# Fitting a minibinder to a mannose-6-phosphate isomerase domain

The target is a bacterial protein containing a type II mannose-6-phosphate isomerase C-terminal domain. Its site is built mostly from beta strands, with a few loop residues, and mixes hydrophobic side chains with polar and charged ones.

Target sequence: MLCPQVQRPWGSFQAMDSGERYQVKHITVKPGGRLSLQRHHHRAEHWIVVKGTARVTLEERSFLVSENQSTYIPIGALHRLENTGKIPLELIEVQSGSYLGEDDIERLDDVYARDNNG

The starting minibinder, 78 residues long: GLEFDDREVDRRSTDEYLALAARFALEHRRDARALRRALARFRRLMRNPGFAARLTGPERRAMRAVARLFERLIERAE

Modelled complex:
């Protein structure tokens, strides 16, 4: 029933449910893990933190979203998810929009940042 | 977990209710009875006039997606 879990250097994710204009993912980020700074042109996201604390970059802002909180990522907004804590970060990501393909990811660290070895 | 009365609806943000529901769903993903009870309470929250009136479009969509997550997990647990 559920899609397989996808492994990444920073952790993993699993699609939990999908529809025409939405997708729900369970995302796990290792301590110290960081996803790319990115934006999407056709979808918005809602990040619901269920364990741990996320450091969220949203445009020029950087803030913490702790356990039992959530935040909204509008269509087109630059954003990044990081786990600066010592336990795994787990969140539910709700995607909504007209197009939810994986090719709707513009990664800015891949565009103007060199390999981040730190 | 997901117990509410009308006076307590204003004490938690929408974000807190979303997170509590999502965590419950994941923690009880193999317990269809617990999931059904929680989903019923989550749906009553969504229909509560005071709570429903404060939801933004994105928040409403997120709550619907969490309700669908419950439904999917119930199907898998049965």
């Amino acid at each position: 029933m559920l899609c397989p879990q996808v492994q990444r250097p920073w952790g993993s994710f699993q699609a939990m449910d999908s529809g025409e204009r939405y997708q729900v993912k369970h995302i796990t980020v290792k301590p110290g893990g960081r996803l790319s700074l990115q934006r999407h042109h056709h979808r918005a996201e809602h990040w619901i933190v269920v364990k741990g604390t996320a450091r969220v970059t949203l445009e020029e802002r950087s803030f913490l979203v702790s356990e039992n909180q959530s935040t909204y990522i509008p269509i087109g907004a630059l954003h990044r998810l990081e786990n600066t804590g010592k336990i795994p970060l787990e969140l539910i990501e709700v995607q909504s929009g007209s197009y939810l393909g994986e090719d709707d990811i513009e990664r800015l660290d891949d565009v103007y940042a060199r390999d981040n070895n730190g | 977990g997901l117990e509410f009365d009308d006076r307590e609806v204003d004490r938690r943000s929408t974000d807190e209710y979303l997170a509590l529901a999502a965590r419950f769903a994941l923690e009880h993903r193999r317990d269809a009875r617990a999931l059904r009870r929680a989903l019923a309470r989550f749906r009553r929250l969504m229909r509560n006039p005071g709570f429903a009136a404060r939801l933004t479009g994105p928040e409403r969509r997120a709550m619907r997606a969490v309700a669908r997550l419950f439904e999917r997990l119930i199907e898998r647990a049965e």

The binder meets the site with helix 2, whose contacts run from D15 to L26, and helix 5, whose contacts run from P58 to R76. Each round mutates the best design so far, called the parent. Every structure and change in binding described here comes from a computer's prediction, and none has been measured.

## Round 1: P58L

Binder P58, in helix 5, rests against target Y72. Does P58L tighten or loosen binding?

It loosens it, by the prediction, so the parent stays. Leucine meets the same tyrosine and finds no new partner. The contacts don't explain the loss, though proline's rigid backbone may suit this part of the helix.

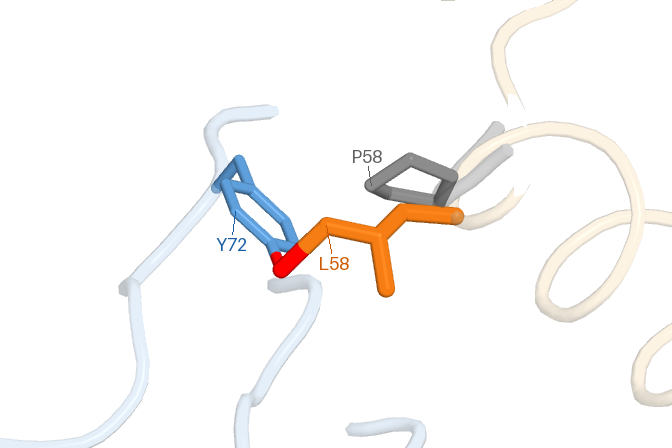
P58L beside target Y72, with the old side chain in gray, the new one in orange and the target's residues in blue. Throughout, dashed lines are the polar contacts of just the one model drawn; some don't hold up in repeat predictions, and the text doesn't count them.

## Round 2: A62M

A turn further along, binder A62 sets its methyl group against target H46. Does binding rise after A62M?

No, predicted binding falls sharply, and alanine stays. Methionine reaches target I48 as well as H46, but binder L18, A22 and P58 lose their hold on target I48, I92 and Y72, respectively. The longer side chain probably props both helices away from the surface.

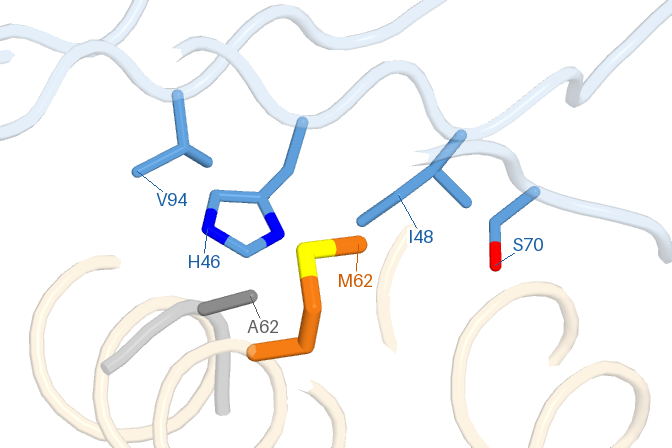
A62M with target H46, I48, S70 and V94.

## Round 3: A62L

A62L replaces that same alanine, next to target H46, with a branched side chain. Does the variant retain, exceed or fall short of the parent's binding?

It falls short in the model and is dropped. Leucine touches target H46 and V94, and binder R72 settles against target D17, but binder P58 again leaves target Y72. Room at position 62 seems limited.

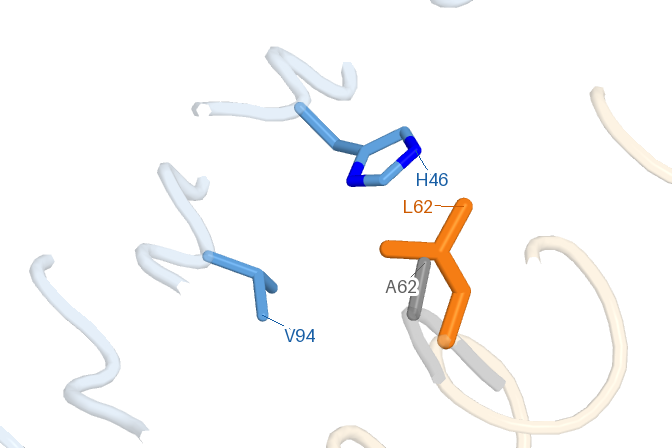
A62L with target H46 and V94.

## Round 4: P58Y

P58Y puts an aromatic ring where the binder's proline meets target Y72. Is binding tightened or loosened?

It is predicted to loosen, so proline remains. The tyrosine contacts target A44 and Y72, while binder A19 picks up target Q69 and binder L26 picks up target V50. As with leucine, giving up proline may cost more than a larger side chain returns.

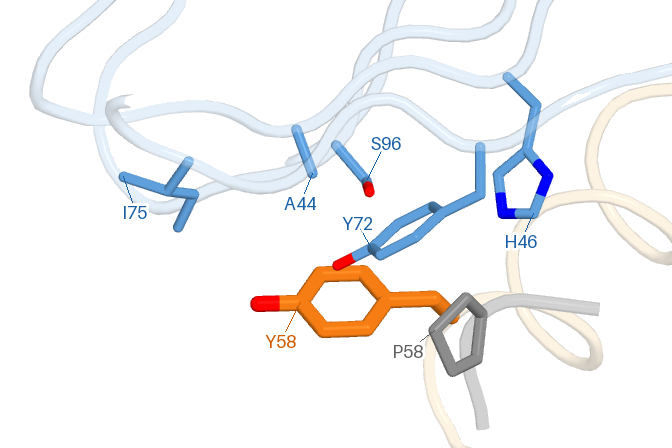
P58Y among target A44, H46, Y72, I75 and S96.

## Round 5: V66W

Binder V66, in helix 5, only grazes target I48. Does V66W raise binding?

No, computed binding drops steeply, and the mutation is discarded. The variant cannot be placed reliably on the target, so there are no new contacts to read. Tryptophan is plausibly too large for the space.

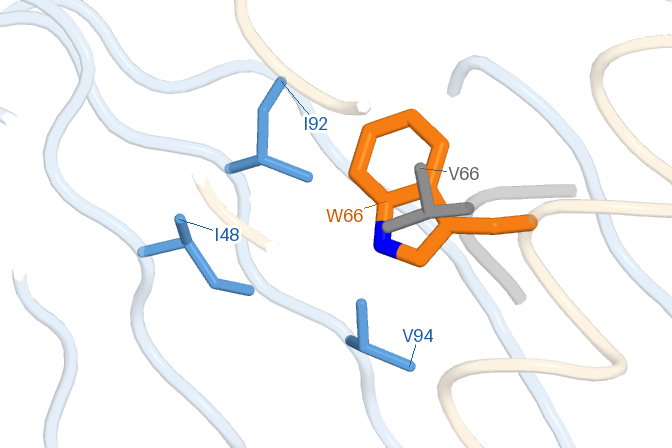
V66W with target I48, I92 and V94.

## Round 6: Y17F

Binder Y17 sits in helix 2 and makes no lasting contact with the target. Does Y17F, which removes its hydroxyl, match, exceed or trail the parent?

It exceeds the parent's predicted binding and becomes the new parent. Phenylalanine has no stable partner on the target either, so the contacts leave the gain unexplained. A more hydrophobic ring might improve the binder's own packing.

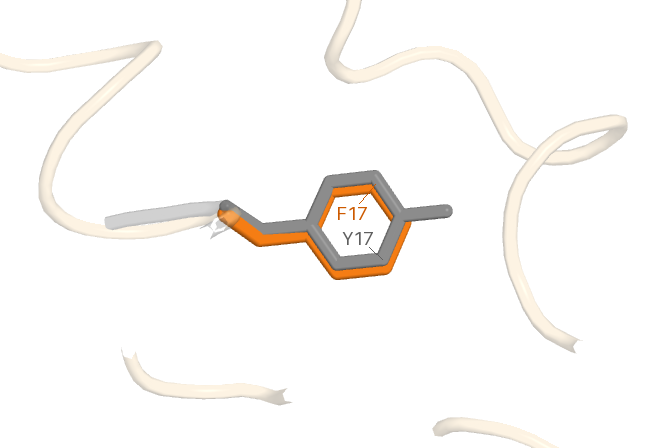
Y17F, with no target residue near enough to draw.

## Round 7: R61F

Binder R61, in helix 5, lightly brushes target Y72 and S96. With R61F, does binding tighten or loosen?

It tightens in the model, and F61 joins F17 in the parent. The ring lies against target Y22, V94 and S96. A flat, nonpolar side chain likely covers this partly hydrophobic patch better than a flexible arginine, whose charge prefers water.

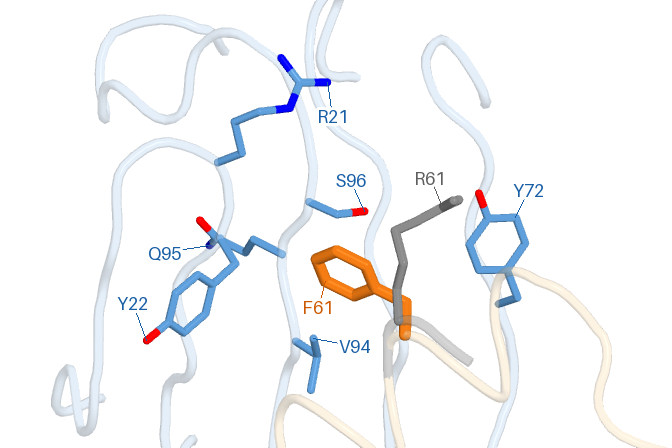
R61F among target R21, Y22, Y72, V94, Q95 and S96.

## Round 8: E59K+A62R+R72L

In helix 5, binder E59 skims target H46, binder A62 rests on it, and binder R72 lies against target D17 in a salt bridge. Does binding rise after E59K+A62R+R72L?

No, it is predicted to fall a long way, with no dependable bound arrangement, and the parent stands. Crowding at position 62, removing the salt bridge and reversing the charge at 59 could each contribute, but their effects can't be separated.

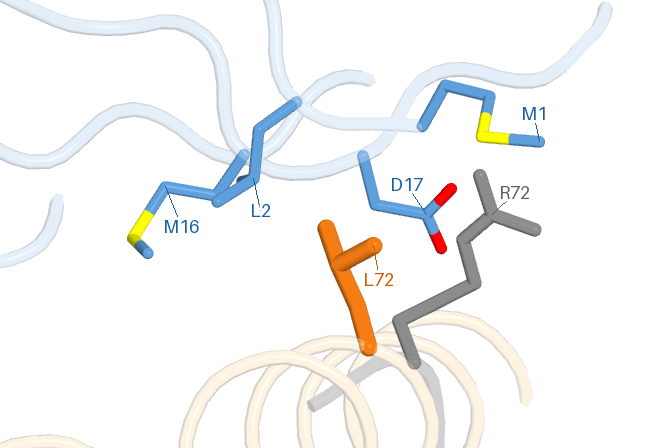
R72L, one of this round's mutations, with target M1, L2, M16 and D17.

## Round 9: A19L+A62K+R68L

Binder A19 touches target N68, and binder A62 touches target H46. Binder R68 pairs with target D17 and both leans on and hydrogen-bonds to target Y22. Does A19L+A62K+R68L keep, beat or fall short of the parent's binding?

It falls far short by the computation and is set aside. No trustworthy complex emerges. Enlarging two alanines at the interface while removing arginine's polar bonds may be too much, though no single mutation can be blamed.

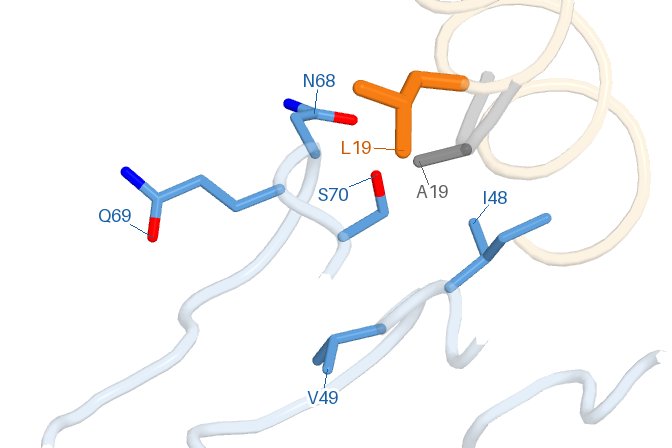
A19L, one of this round's mutations, with target I48, V49, N68, Q69 and S70.

## Round 10: A65V

Binder A65, in helix 5, sits against target V94. Does the modest enlargement A65V tighten or loosen binding?

Modelled binding loosens, so the parent is unchanged. Valine contacts target Y22 and V94, and binder L26 gains target M16, but binder F61 loses target V94. Valine and the ring one turn away may compete for space in this parent.

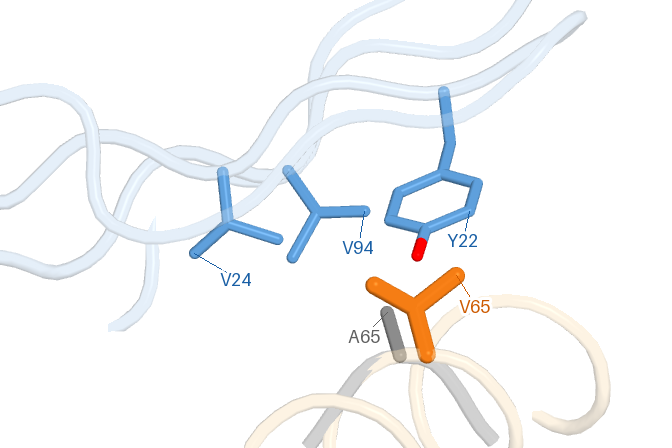
A65V with target Y22, V24 and V94.

## Round 11: D15S+L20K+F61R

In helix 2, binder D15 contacts target Q69 and S70, hydrogen-bonding to the serine, while binder L20 just reaches target N68. Binder F61 covers target Y22, V94 and S96. Does D15S+L20K+F61R increase binding?

No, expected binding falls, and none of the mutations is kept. Binder S15 preserves the bond to target S70 but loses Q69, and binder K20 remains marginal. Arginine at 61 again only brushes target Y72 and S96. Undoing round 7 likely explains at least part of the loss.

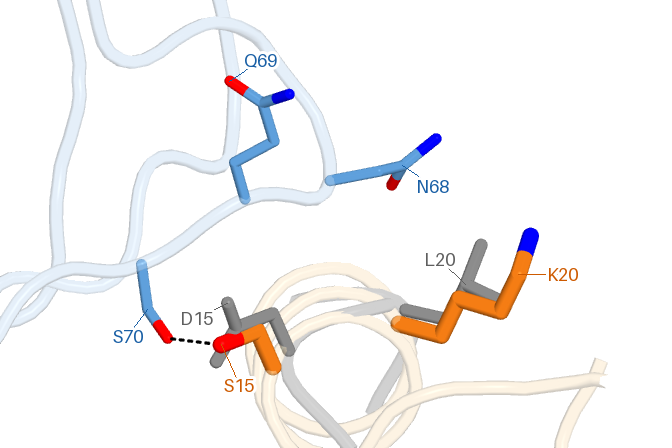
D15S and L20K with target N68, Q69 and S70.

## Round 12: R23Y+L26Y+L69Y

Binder R23 lies along target V50 and E67, forming a salt bridge with E67 and hydrogen bonds to target N68 and the V50 backbone. Binder L26 meets target H26 and I92, and binder L69 meets target M16. Does R23Y+L26Y+L69Y equal, surpass or trail the parent?

Its predicted binding trails by a wide margin, so the parent stays. Binder Y23 touches target V50, E67 and N68 without arginine's polar bonds. Binder Y26 contacts target H26, V50 and E90, hydrogen-bonding to the last, and binder Y69 spans target M16 and I92.

Binder A19 and A22 gain target Q69 and I48, while binder D15 trades its former contacts for a backbone hydrogen bond to target S70. Together, the rings seem to shift helix 2 at the expense of its polar anchors.

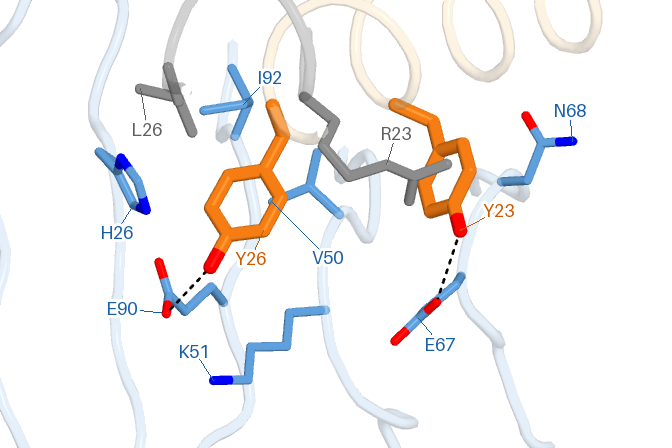
R23Y and L26Y with target H26, V50, E67, N68, E90 and I92.

## Round 13: A19E+L26F+R76E

Binder A19 rests on target N68, and binder L26 on target H26 and I92. Binder R76 touches target L2 and hydrogen-bonds to the backbone of target M16. Is binding tighter or looser with A19E+L26F+R76E?

It is much looser, the model suggests, and the variant is dropped. Its position on the target is uncertain. Glutamate's side chain cannot donate arginine's hydrogen bond, and the new negative charges may be repelled by target E67 and D17. The ring at 26 could also contribute.

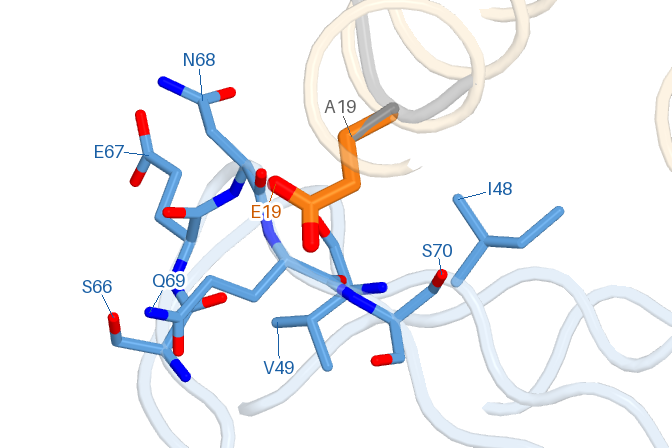
A19E, with the variant laid onto the parent's pose, near target I48, V49, E67, N68, Q69 and S70.

## Round 14: L18F

Binder L18, in helix 2, nestles against target I48. Does binding go up after L18F?

No, it goes down heavily in the prediction, and leucine stays. Phenylalanine contacts target H46 and I48, and binder A62 gains target V94, but binder R23 no longer lies against target E67. The ring may nudge helix 2 out of place, though these small changes hardly explain so large a loss.

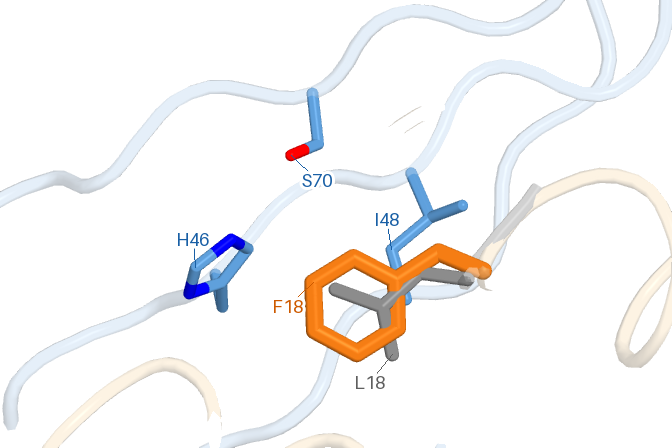
L18F with target H46, I48 and S70.

## Round 15: R23E

R23E reverses the charge of the binder arginine that bonds to target E67, N68 and the V50 backbone. Does the variant retain, exceed or fall short of the parent's binding?

It is computed to fall short, so arginine is kept. Glutamate merely rests on target V50, with the salt bridge and hydrogen bonds gone. An acidic neighbour and a backbone carbonyl probably favor a positive hydrogen-bond donor here.

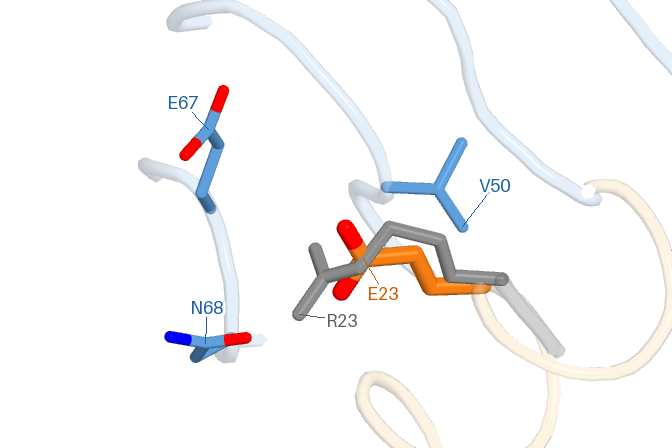
R23E with target V50, E67 and N68.

## Round 16: A62T+A65V+V66L

Binder A62 touches target H46, binder A65 touches target V94, and binder V66 grazes target I48. Does A62T+A65V+V66L tighten or loosen binding?

Predicted binding tightens, and all three mutations enter the parent. Binder T62 hydrogen-bonds to target H46 and sits against it and V94. Binder V65 contacts target Y22 and V94, while binder L66 only skims target I48 and I92. Binder D15 adds a bond to the backbone of target S70. As in round 10, binder L26 gains target M16 and binder F61 loses target V94.

A65V alone is unfavorable, so the gain appears to need one or both of its companions. Threonine is a plausible contributor, being compact and offering histidine a hydroxyl, but no variant isolates it.

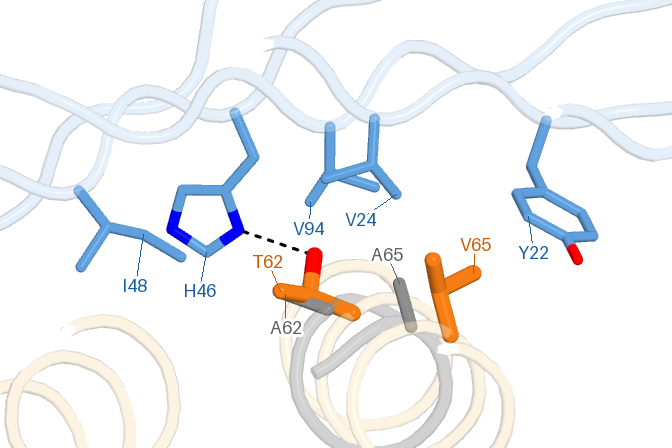
A62T and A65V with target Y22, V24, H46, I48 and V94.

## Round 17: R30G

Binder R30 lies in a loop and has no persistent partner on the target. Does binding rise after R30G?

No, modelled binding stays about flat, and the parent is retained. Glycine has no lasting contact either, which suggests that this side chain matters little to the interface.

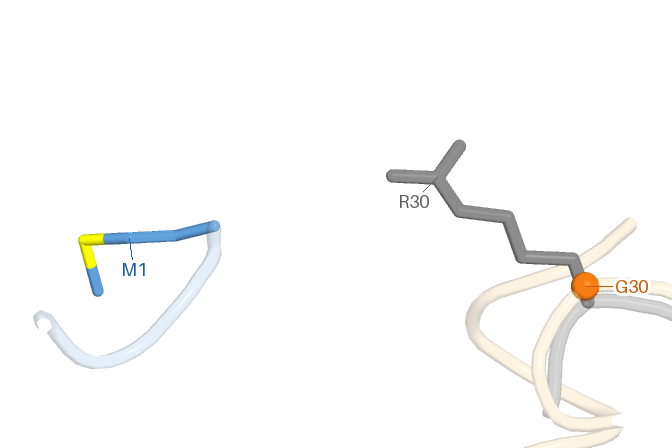
R30G with target M1.

## The resulting design

The best design is the one from round 16, carrying Y17F+R61F+A62T+A65V+V66L. It is predicted to bind far better than the starting design, and its interface is modelled with confidence.

Final sequence: GLEFDDREVDRRSTDEFLALAARFALEHRRDARALRRALARFRRLMRNPGFAARLTGPERFTMRVLARLFERLIERAE

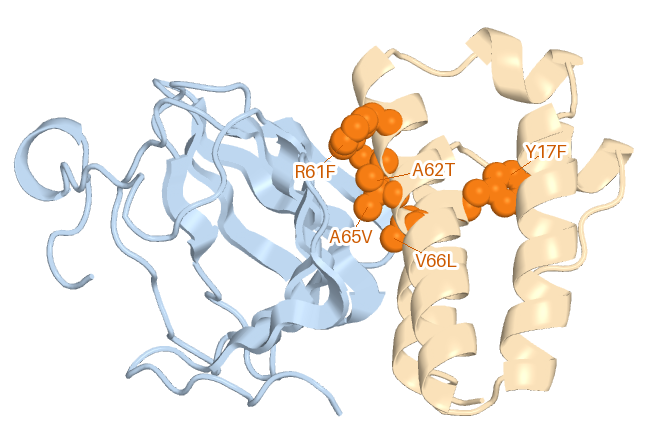
The whole final complex, with the target in pale blue, the binder in pale orange and the side chains that differ from the start as orange spheres.

## What this target wants from a binder

The predictions favor a close-fitting hydrophobic middle with polar anchors around it. On binder helix 2, that means small residues at A19 and A22, facing target N68 and I92. It also means leucines at 18, against target I48, and at 26, against target M16, H26 and I92. Binder D15 hydrogen-bonds to target S70, and binder R23 donates bonds to target N68 and the V50 backbone.

On helix 5, they favor proline at 58 against target Y72, an aromatic ring at 61 against target Y22 and S96, and a compact residue at 62 beside target H46. Binder T62, V65 and L66 are supported as a set. Further along, the best design keeps L69 on target M16 and arginines at 68, 72 and 76 facing target Y22, D17 and the M16 backbone, though these positions are changed only in combinations. Off the interface, phenylalanine is preferred to tyrosine at binder position 17.

The predictions argue against long side chains at binder position 62, bulky rings at 18 or 66, leucine or tyrosine in place of P58, and a negative charge at 23. On this surface, a larger side chain often adds contacts while lowering predicted binding, so any added bulk should be weighed against what it displaces elsewhere.